The target was holo-[acyl-carrier-protein] synthase from a Bacillota bacterium.

Target sequence: MIAGIGVDIVEIKRIGKVLDKHGDRFLDRFLTAAEQTYWRQWGARLETLAGYWAAKEAVAKALGTGFTGFGFSDIAIKHNRLGRPTVELTGGAATLAAQIGVSCVWLSISHSAVNAVAMAIGEVRTS

Starting minibinder sequence: DLSYLYDEILEEAVEGSEGEEAELRYDWGLVVVREVSVQMRREVEAAGEPEIPREEFRRRALARIRAELEAADRQ

Backbone model:
Amino acid sequence: MIAGIGVDIVEIKRIGKVLDKHGDRFLDRFLTAAEQTYWRQWGARLETLAGYWAAKEAVAKALGTGFTGFGFSDIAIKHNRLGRPTVELTGGAATLAAQIGVSCVWLSISHSAVNAVAMAIGEVRTS
Amino acid sequence: DLSYLYDEILEEAVEGSEGEEAELRYDWGLVVVREVSVQMRREVEAAGEPEIPREEFRRRALARIRAELEAADRQ
Repeated sequence: MIAGIGVDIVEIKRIGKVLDKHGDRFLDRFLTAAEQTYWRQWGARLETLAGYWAAKEAVAKALGTGFTGFGFSDIAIKHNRLGRPTVELTGGAATLAAQIGVSCVWLSISHSAVNAVAMAIGEVRTS
Repeated sequence: DLSYLYDEILEEAVEGSEGEEAELRYDWGLVVVREVSVQMRREVEAAGEPEIPREEFRRRALARIRAELEAADRQ
């Protein structure tokens, strides 16, 4: 059963401006340590960072509340063995997911030269 | 229920900015608001406090967010 859906699109240059202005203050607040390591390992590409922004926004929307009582780093974007993005929820995001019965969140991310877009689906496991 | 409170606080904290600077300030404000939300939740839980009044929570949050935005403006 689908409990919620979220989509977000963001201009890559806007994320670039935030990164240029705030540097590590942005990265430390926006990404987990593991996400920063992965992002830097794969070239520290701005389009990837914008994809993470769109993804975290989309996941928060799919949970039905937006960012209420949890932050960007409570939604971690991981990659499986095939390189596909997956979602790990911690802290307040995990608490909310448990409260509303969301057992997993599906994620897809794409980008062009200008924009990053992400879509998230919150799933309730049926018995 | 604090969902609309953070939206209101962000809009108030970025009031008066225009153009491309307003866009950057808003985007940074989203990062700041979300971190403050987590910090304040942790403080309440760690202290074992009952829920604080909505207006007091709002005042504390707004003050923290404004301080962060003002610090960024000085860079």

All structures and binding outcomes here were computed rather than measured, so experiments might tell a different story.

## Trial 1: Position 3

The first change was serine 3 to glutamate, in the binder's opening loop, where the serine grazed the target's Thr68. The variant was predicted to bind about as well as the starting design, which remained the current lead. Glu3 only brushed the target's Thr65, Gly66 and Thr68, apparently finding no partner for its charge.

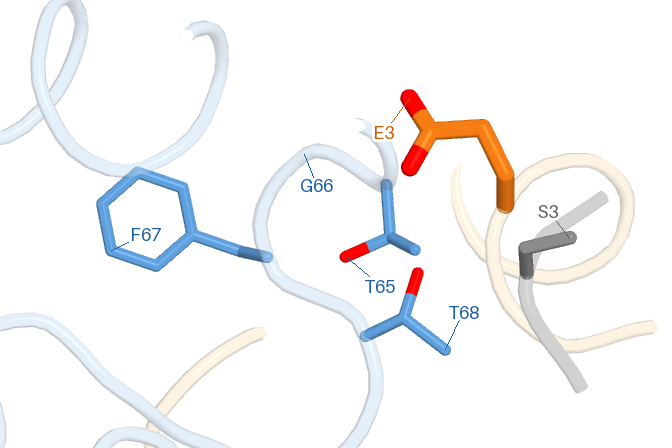
Serine 3 to glutamate near target Thr65, Gly66 and Thr68, with the old side chain gray, the new one orange and target residues blue. Each close-up shows one of several predicted models, with close polar atoms joined by dashes; the text goes by what most predictions agree on, which may be fewer bonds.

## Trial 2: Position 1

Aspartate 1 to serine altered a loop residue with no steady target contact. The binder's modelled hold tightened, and this became the current lead. Ser1 lightly touched the target's Thr65, while binder Glu20 gained a salt bridge, a pairing of opposite charges, with target Lys13. The benefit may have been indirect.

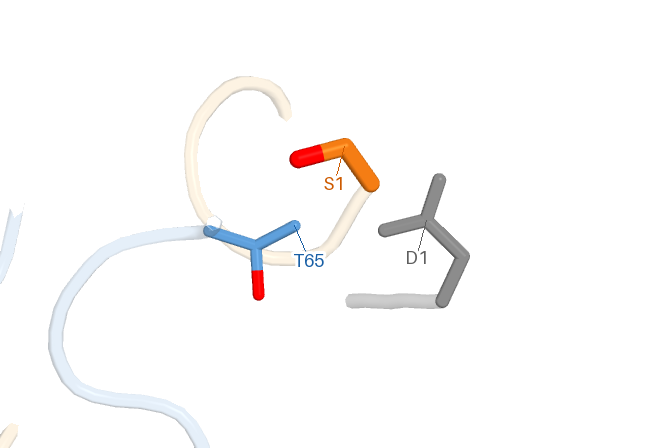
Aspartate 1 to serine near target Thr65, with the old binder laid onto the new pose.

## Trial 3: Position 37

Serine 37 to isoleucine fell in the binder's second helix, where the serine skimmed the target's Phe67, Gly69 and Phe70. Predicted binding went down, and the change was dropped. Ile37 made no steady contact, so its greasy side chain seemingly went unused in this pose, and binder Glu20 lost its bridge to target Lys13.

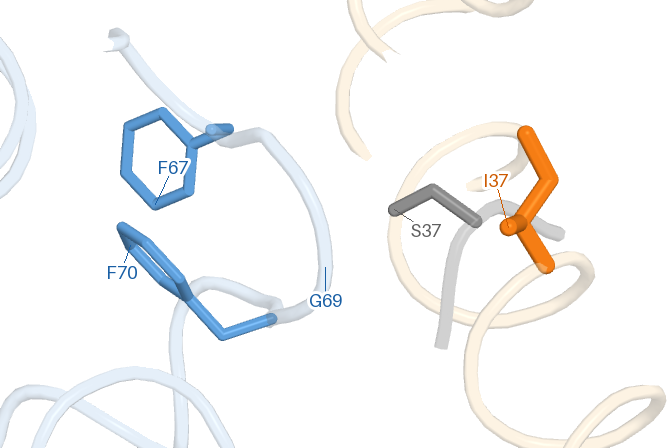
Serine 37 to isoleucine, with target Phe67, Gly69 and Phe70.

## Trial 4: Positions 35 and 68

This trial paired glutamate 35 to methionine in the second helix with glutamate 68 to aspartate in the third. Both glutamates had formed salt bridges with the target's Arg29, and Glu68 also with its Arg25. The result was predicted to be on par with the current lead and was not kept.

The binder took a different pose, with Met35 against the target's Asp8, Val10 and Trp53, and Asp68 near its similarly charged Glu57. New packing may have offset the lost bridges.

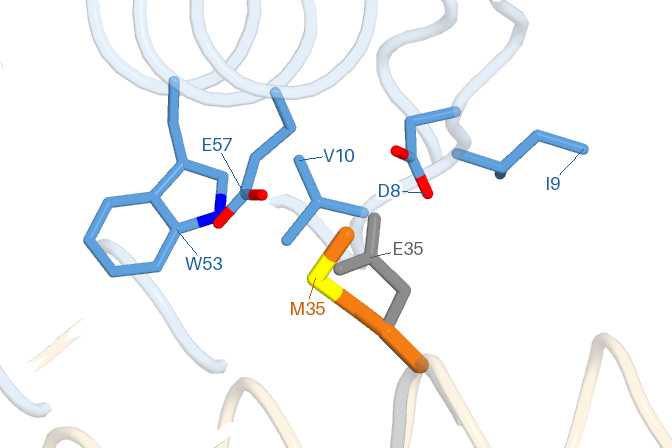
Glutamate 35 to methionine near target Asp8, Val10 and Trp53, with the old binder laid onto the new pose.

## Trial 5: Positions 21 and 24

Glutamate 21 to leucine came with leucine 24 to valine, both in the second helix. Glu21 had no steady contact, whereas Leu24 rested on the target's Lys17, Val18 and Lys21. The pair loosened the computed hold greatly and was discarded. Leu21 found no partner, and Val24 missed target Val18. Valine's shorter reach may have mattered, though neither change was tested alone.

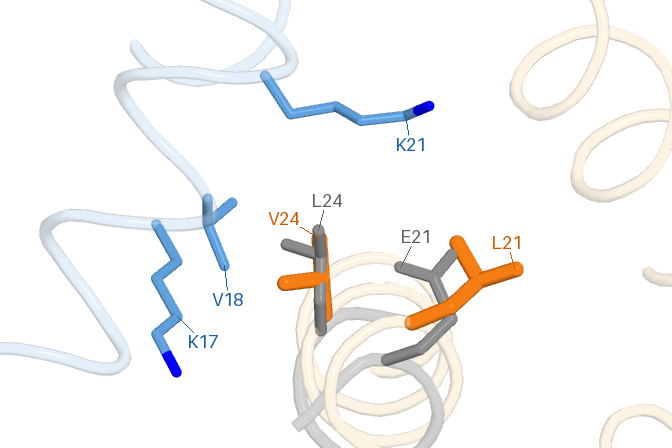
Leucine 24 to valine and glutamate 21 to leucine, with target Lys17, Val18 and Lys21.

## Trial 6: Positions 24 and 34

Leucine 24 to phenylalanine revisited that patch, alongside arginine 34 to glutamine farther along the helix. Arg34 had formed a salt bridge with the target's Glu57 and leaned on its Gly71 and Phe72. Predicted binding fell steeply, so the current lead stood.

Phe24 met the target's Val18, Lys21 and His22. Gln34 touched its Phe67, Gly71 and Phe72 and hydrogen-bonded to the Phe72 backbone, but no longer engaged Glu57. That loss or the bulky new ring could have been responsible.

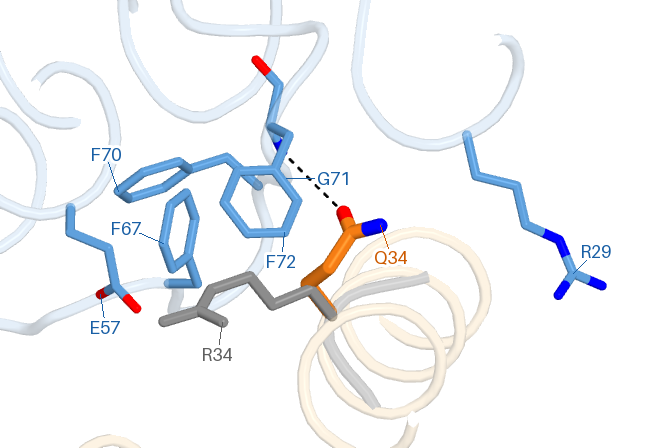
Arginine 34 to glutamine, with target Glu57, Phe67, Gly71 and Phe72.

## Trial 7: Positions 23 and 24

Glutamate 23 to tyrosine was combined with leucine 24 to isoleucine next door. Glu23 had lain against the target's Arg14, near the like charge of its Glu11. The prediction was a much poorer binder than the current lead, and neither change stayed. Tyr23 had no steady contact, and Ile24 kept the target's Lys17 and Lys21 but missed Val18. Isoleucine and valine both branch close to the backbone, which may suit this helical site poorly.

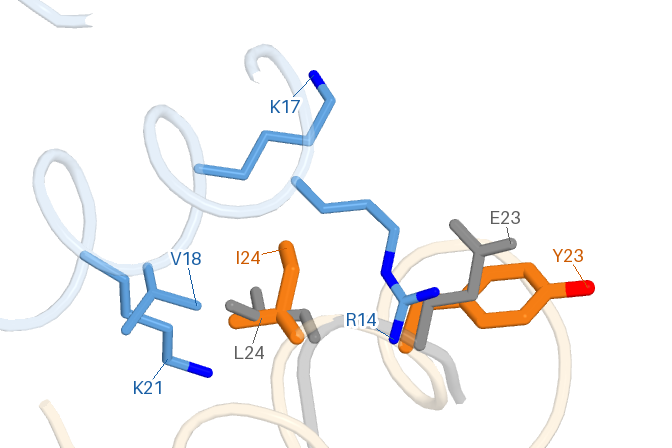
Leucine 24 to isoleucine and glutamate 23 to tyrosine, with target Arg14, Lys17, Val18 and Lys21.

## Trial 8: Positions 24 and 37

Leucine 24 to serine and serine 37 to alanine trimmed side chains facing the target's Val18 patch and Phe67 loop, respectively. The modelled hold was neither tighter nor looser, leaving the current lead in place. Ser24 only grazed target Lys21, but Ala37 settled against target Phe67 and Gly69, and binder Asp73 gained a salt bridge to Lys21. These gains may have compensated for the missing leucine.

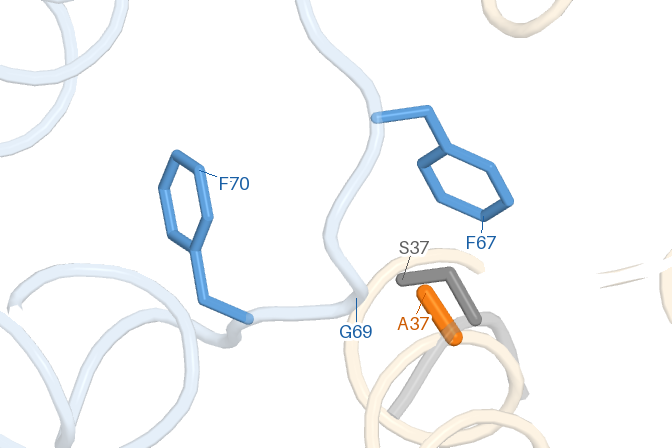
Serine 37 to alanine, with target Phe67, Gly69 and Phe70.

## Trial 9: Positions 33 and 34

Next in the second helix came valine 33 to methionine and arginine 34 to tyrosine. Val33 had no steady contact, while Arg34 engaged the target's Glu57, Gly71 and Phe72. Predicted binding moved upward, and both changes entered the current lead.

Tyr34 hydrogen-bonded to Glu57 and lay against all three target residues, while Met33 made no steady contact. Binder Leu2 also reached target Thr65. Tyrosine plausibly fitted because it offers both a ring for packing and a hydroxyl for the acid, although its contribution was not isolated.

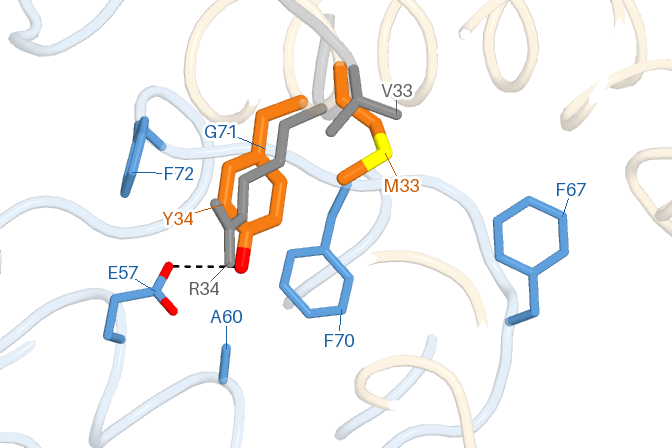
Arginine 34 to tyrosine and valine 33 to methionine, with target Glu57, Gly71 and Phe72.

## Trial 10: Positions 37 and 44

Serine 37 to isoleucine returned, with valine 44 to alanine in the same helix. Ser37 now rested on target Gly69, and Val44 had no steady contact. This was computed to be a poorer binder than the current lead and was set aside. Ile37 still reached only Gly69, Ala44 added no contact, and binder Tyr34 lost its packing against target Glu57 and Gly71, perhaps explaining the decline.

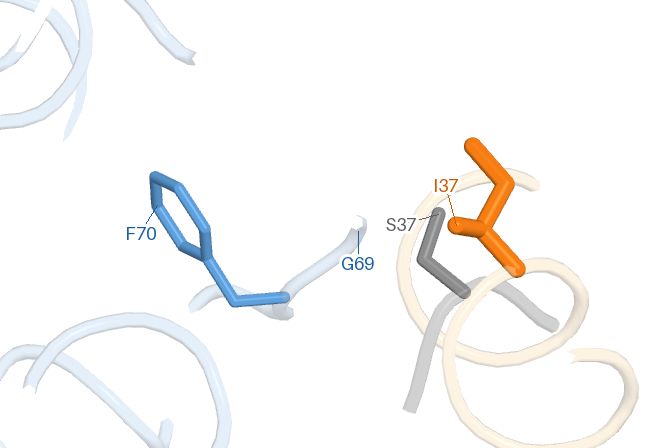
Serine 37 to isoleucine, with target Gly69 and Phe70.

## Trial 11: Positions 24 and 41

Leucine 24 to tryptophan, at the target's Val18 patch, was paired with arginine 41 to histidine, late in the second helix. Arg41 had touched target Gly69 and hydrogen-bonded to Thr95 and the Thr68 backbone. The predicted hold was far looser, and both changes were dropped. Trp24 retained only target Lys21, while His41 touched Thr68 and Gly69 without those hydrogen bonds. Tryptophan may have been too bulky, or histidine too short.

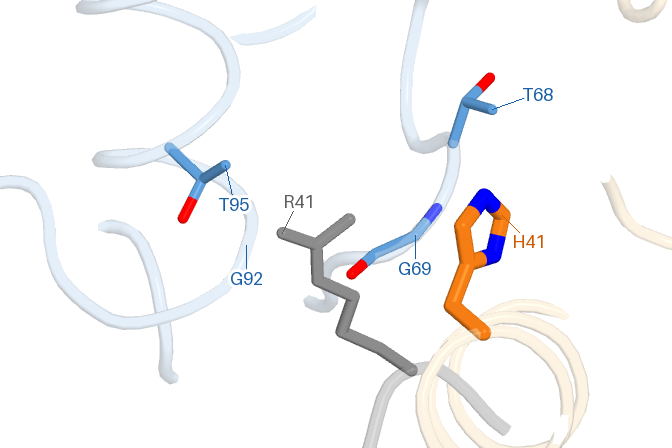
Arginine 41 to histidine, with target Thr68, Gly69 and Thr95.

## Trial 12: Positions 37 and 49

Serine 37 to isoleucine, beside target Gly69, was now joined by glutamate 49 to glutamine, at a loop position without steady contact. Computed binding rose, making this the current lead.

Ile37 lay against the target's Gly69 and Phe70, while Gln49 stayed unengaged. Binder Leu2 gained packing against target Lys61 and a backbone hydrogen bond with target Gly66, which binder Ser3 also touched. Since isoleucine had appeared in two poorer designs, the gain probably depended on the combination. The contacts did not explain what Gln49 contributed.

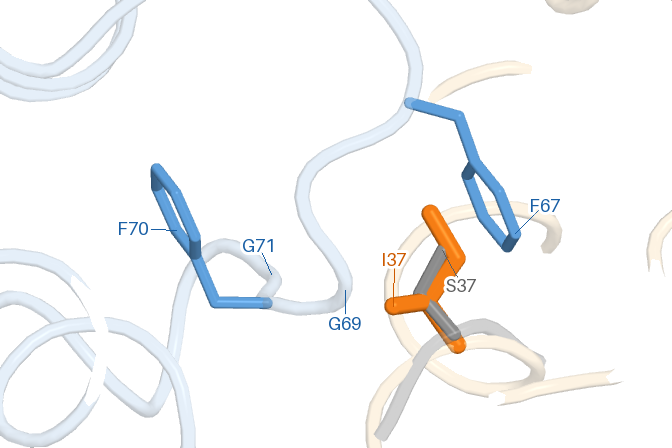
Serine 37 to isoleucine, with target Phe67, Gly69, Phe70 and Gly71.

## Trial 13: Positions 30 and 35

Leucine 30 to phenylalanine and glutamate 35 to arginine altered the middle of the second helix. Leu30 had rested on target Trp53, and Glu35 had paired with target Arg29. The variant was predicted to be a much poorer binder and was rejected. It could not be placed reliably on the target, so its contacts were unknown. Crowding at Trp53 and repulsion from Arg29 were both possible causes.

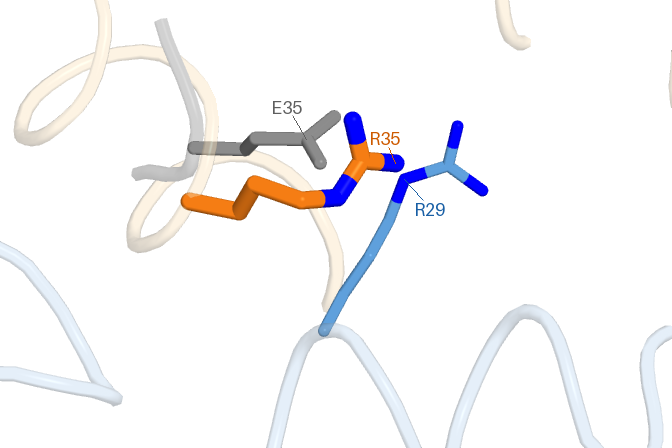
Glutamate 35 to arginine near target Arg29, with the variant laid onto the earlier design's pose.

## Trial 14: Positions 3 and 54

Serine 3 to leucine in the opening loop accompanied arginine 54 to serine in the third helix. The old residues had touched the target's Gly66 and Phe67, respectively. The modelled hold weakened sharply, and the current lead stayed. Neither replacement made steady contact, and binder Leu2 let go of target Lys61 and Gly66, suggesting that the fit around this target loop had been disturbed.

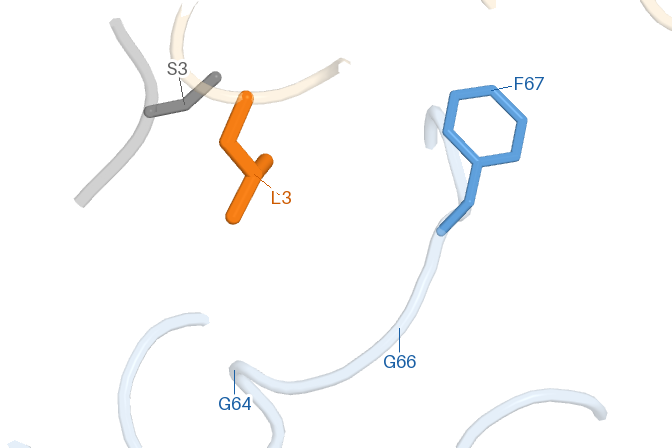
Serine 3 to leucine, with target Gly64, Gly66 and Phe67.

## Trial 15: Position 31

Valine 31 to tryptophan changed a second-helix residue nestled among the target's Phe26, Arg29 and Trp53. Predicted binding dropped a long way, so valine was retained. No trustworthy pose emerged, but the likeliest explanation was that a space suited to valine could not take tryptophan's double ring.

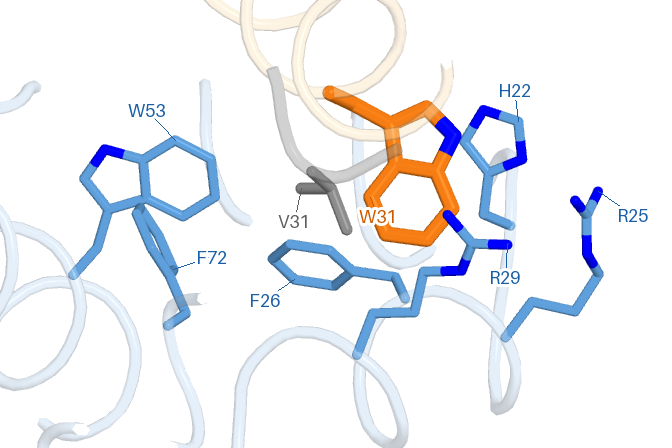
Valine 31 to tryptophan, with target Phe26, Arg29 and Trp53.

## Trial 16: Positions 3 and 68

Serine 3 to leucine, beside target Gly66, was tried with glutamate 68 to glutamine, whose original side chain bridged to target Arg25 and Arg29. The expected result was a far poorer binder than the current lead, and it was not kept. Leu3 touched the target's Thr65 and Gly66, but binder Leu2 again lost Lys61 and Gly66 as partners. Neutral Gln68 made no steady contact. Either the disturbed loop or the missing charge could have hurt.

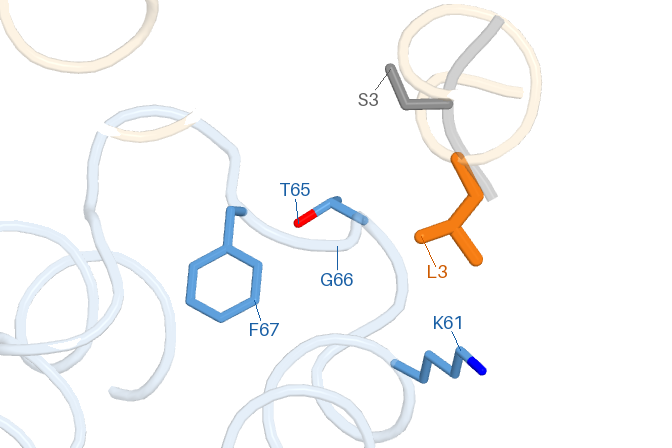
Serine 3 to leucine, with target Lys61, Thr65 and Gly66.

## Trial 17: Positions 41 and 57

Arginine 41 to histidine came with phenylalanine 57 to tryptophan in the third helix. Arg41 now only brushed the target's Thr68, Gly69, Gly92 and Thr95, while Phe57 lay against its Phe67. The computed hold became much looser, and the pair was discarded. Neither new residue kept a steady contact, and the opening loop lost contacts too. A larger ring may have upset the packing around target Phe67, though histidine could share the blame.

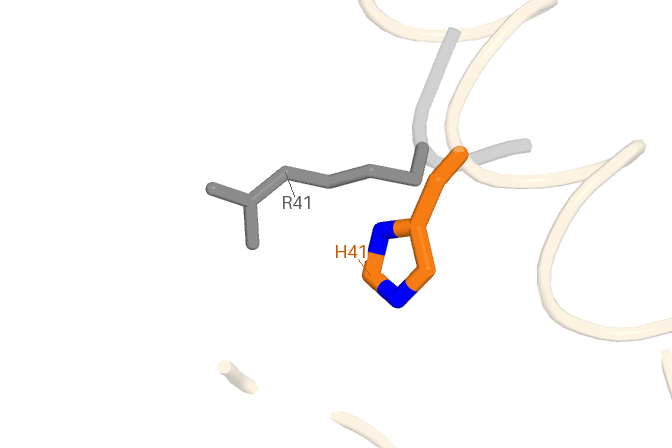
Arginine 41 to histidine, with the old binder laid onto the new pose and no target residue close enough to draw.

## Trial 18: Positions 37 and 54

Isoleucine 37 to valine was paired with arginine 54 to glutamate. Ile37 had touched the target's Gly69 and Phe70, and Arg54 its Phe67. Predicted binding moved downward, so the current lead remained. Val37 kept both partners, but Glu54 had none, and the opening loop slipped from target Lys61 and Gly66. Arginine's long side chain may have covered Phe67 better than glutamate or serine could.

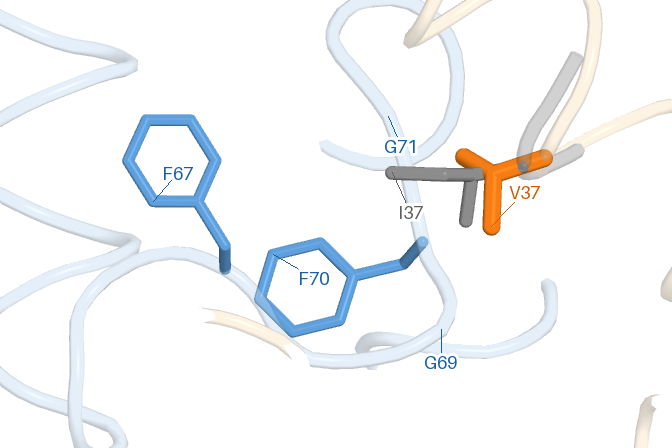
Isoleucine 37 to valine, with target Phe67, Gly69 and Phe70.

## Trial 19: Positions 20 and 37

Glutamate 20 to glutamine, early in the second helix, came with isoleucine 37 to histidine. Glu20 had formed salt bridges with the target's Lys13 and Lys17, while Ile37 rested on its Gly69 and Phe70. The variant was predicted to bind less well than the current lead and was dropped. Gln20 made only a hydrogen bond to Lys17, and His37 touched target Thr68 and Gly69 but not Phe70. Lost charge pairing and lost greasy contact may both have contributed.

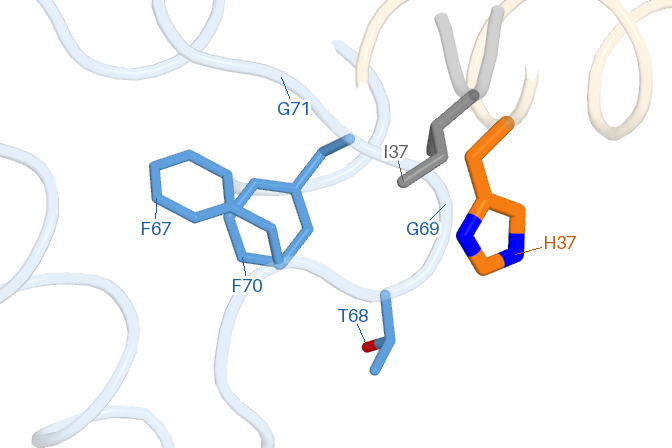
Isoleucine 37 to histidine, with target Thr68, Gly69 and Phe70.

## The resulting design

The best design came from trial 12 and was predicted to bind far better than the start, with a confidently modelled interface. It carried aspartate 1 to serine, valine 33 to methionine, arginine 34 to tyrosine, serine 37 to isoleucine and glutamate 49 to glutamine.

Final sequence: SLSYLYDEILEEAVEGSEGEEAELRYDWGLVVMYEVIVQMRREVEAAGQPEIPREEFRRRALARIRAELEAADRQ

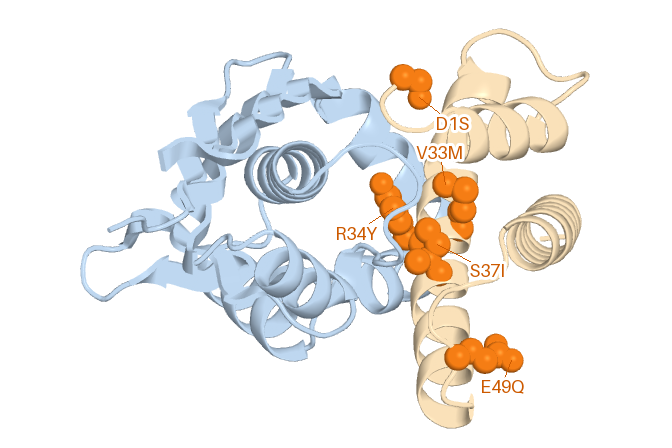
The whole final complex, with the target pale blue, the binder pale orange and side chains that differ from the start as orange spheres.

## What this target wants

The predictions favored a second helix with a closely fitted hydrophobic face. Binder Leu24 met target Val18, binder Trp28 and Val31 met target Phe26 and Arg29, and binder Leu30 met target Trp53. Position 34 did best with a ring that could also hydrogen-bond to target Glu57. Isoleucine at 37 was favored only in a combination where it reached target Phe70.

Around that face, the favored design set acids against the target's positive charges: Glu20 against Lys13 and Lys17, Asp27 against Arg14, Glu35 against Arg29, and Glu68 against Arg25 and Arg29. It also held target Gly66 with Leu2 and a small Ser3, and surrounded target Phe67 with Tyr6, Ile52, Arg54 and Phe57.

The clearest predicted thing to avoid was tryptophan at binder position 31. Paired changes argued less directly against large rings or early branching at 24, larger rings at 30 or 57, leucine at 3, histidine at 41, shorter side chains at 54, neutralizing 20 or 68, and reversing the charge at 35.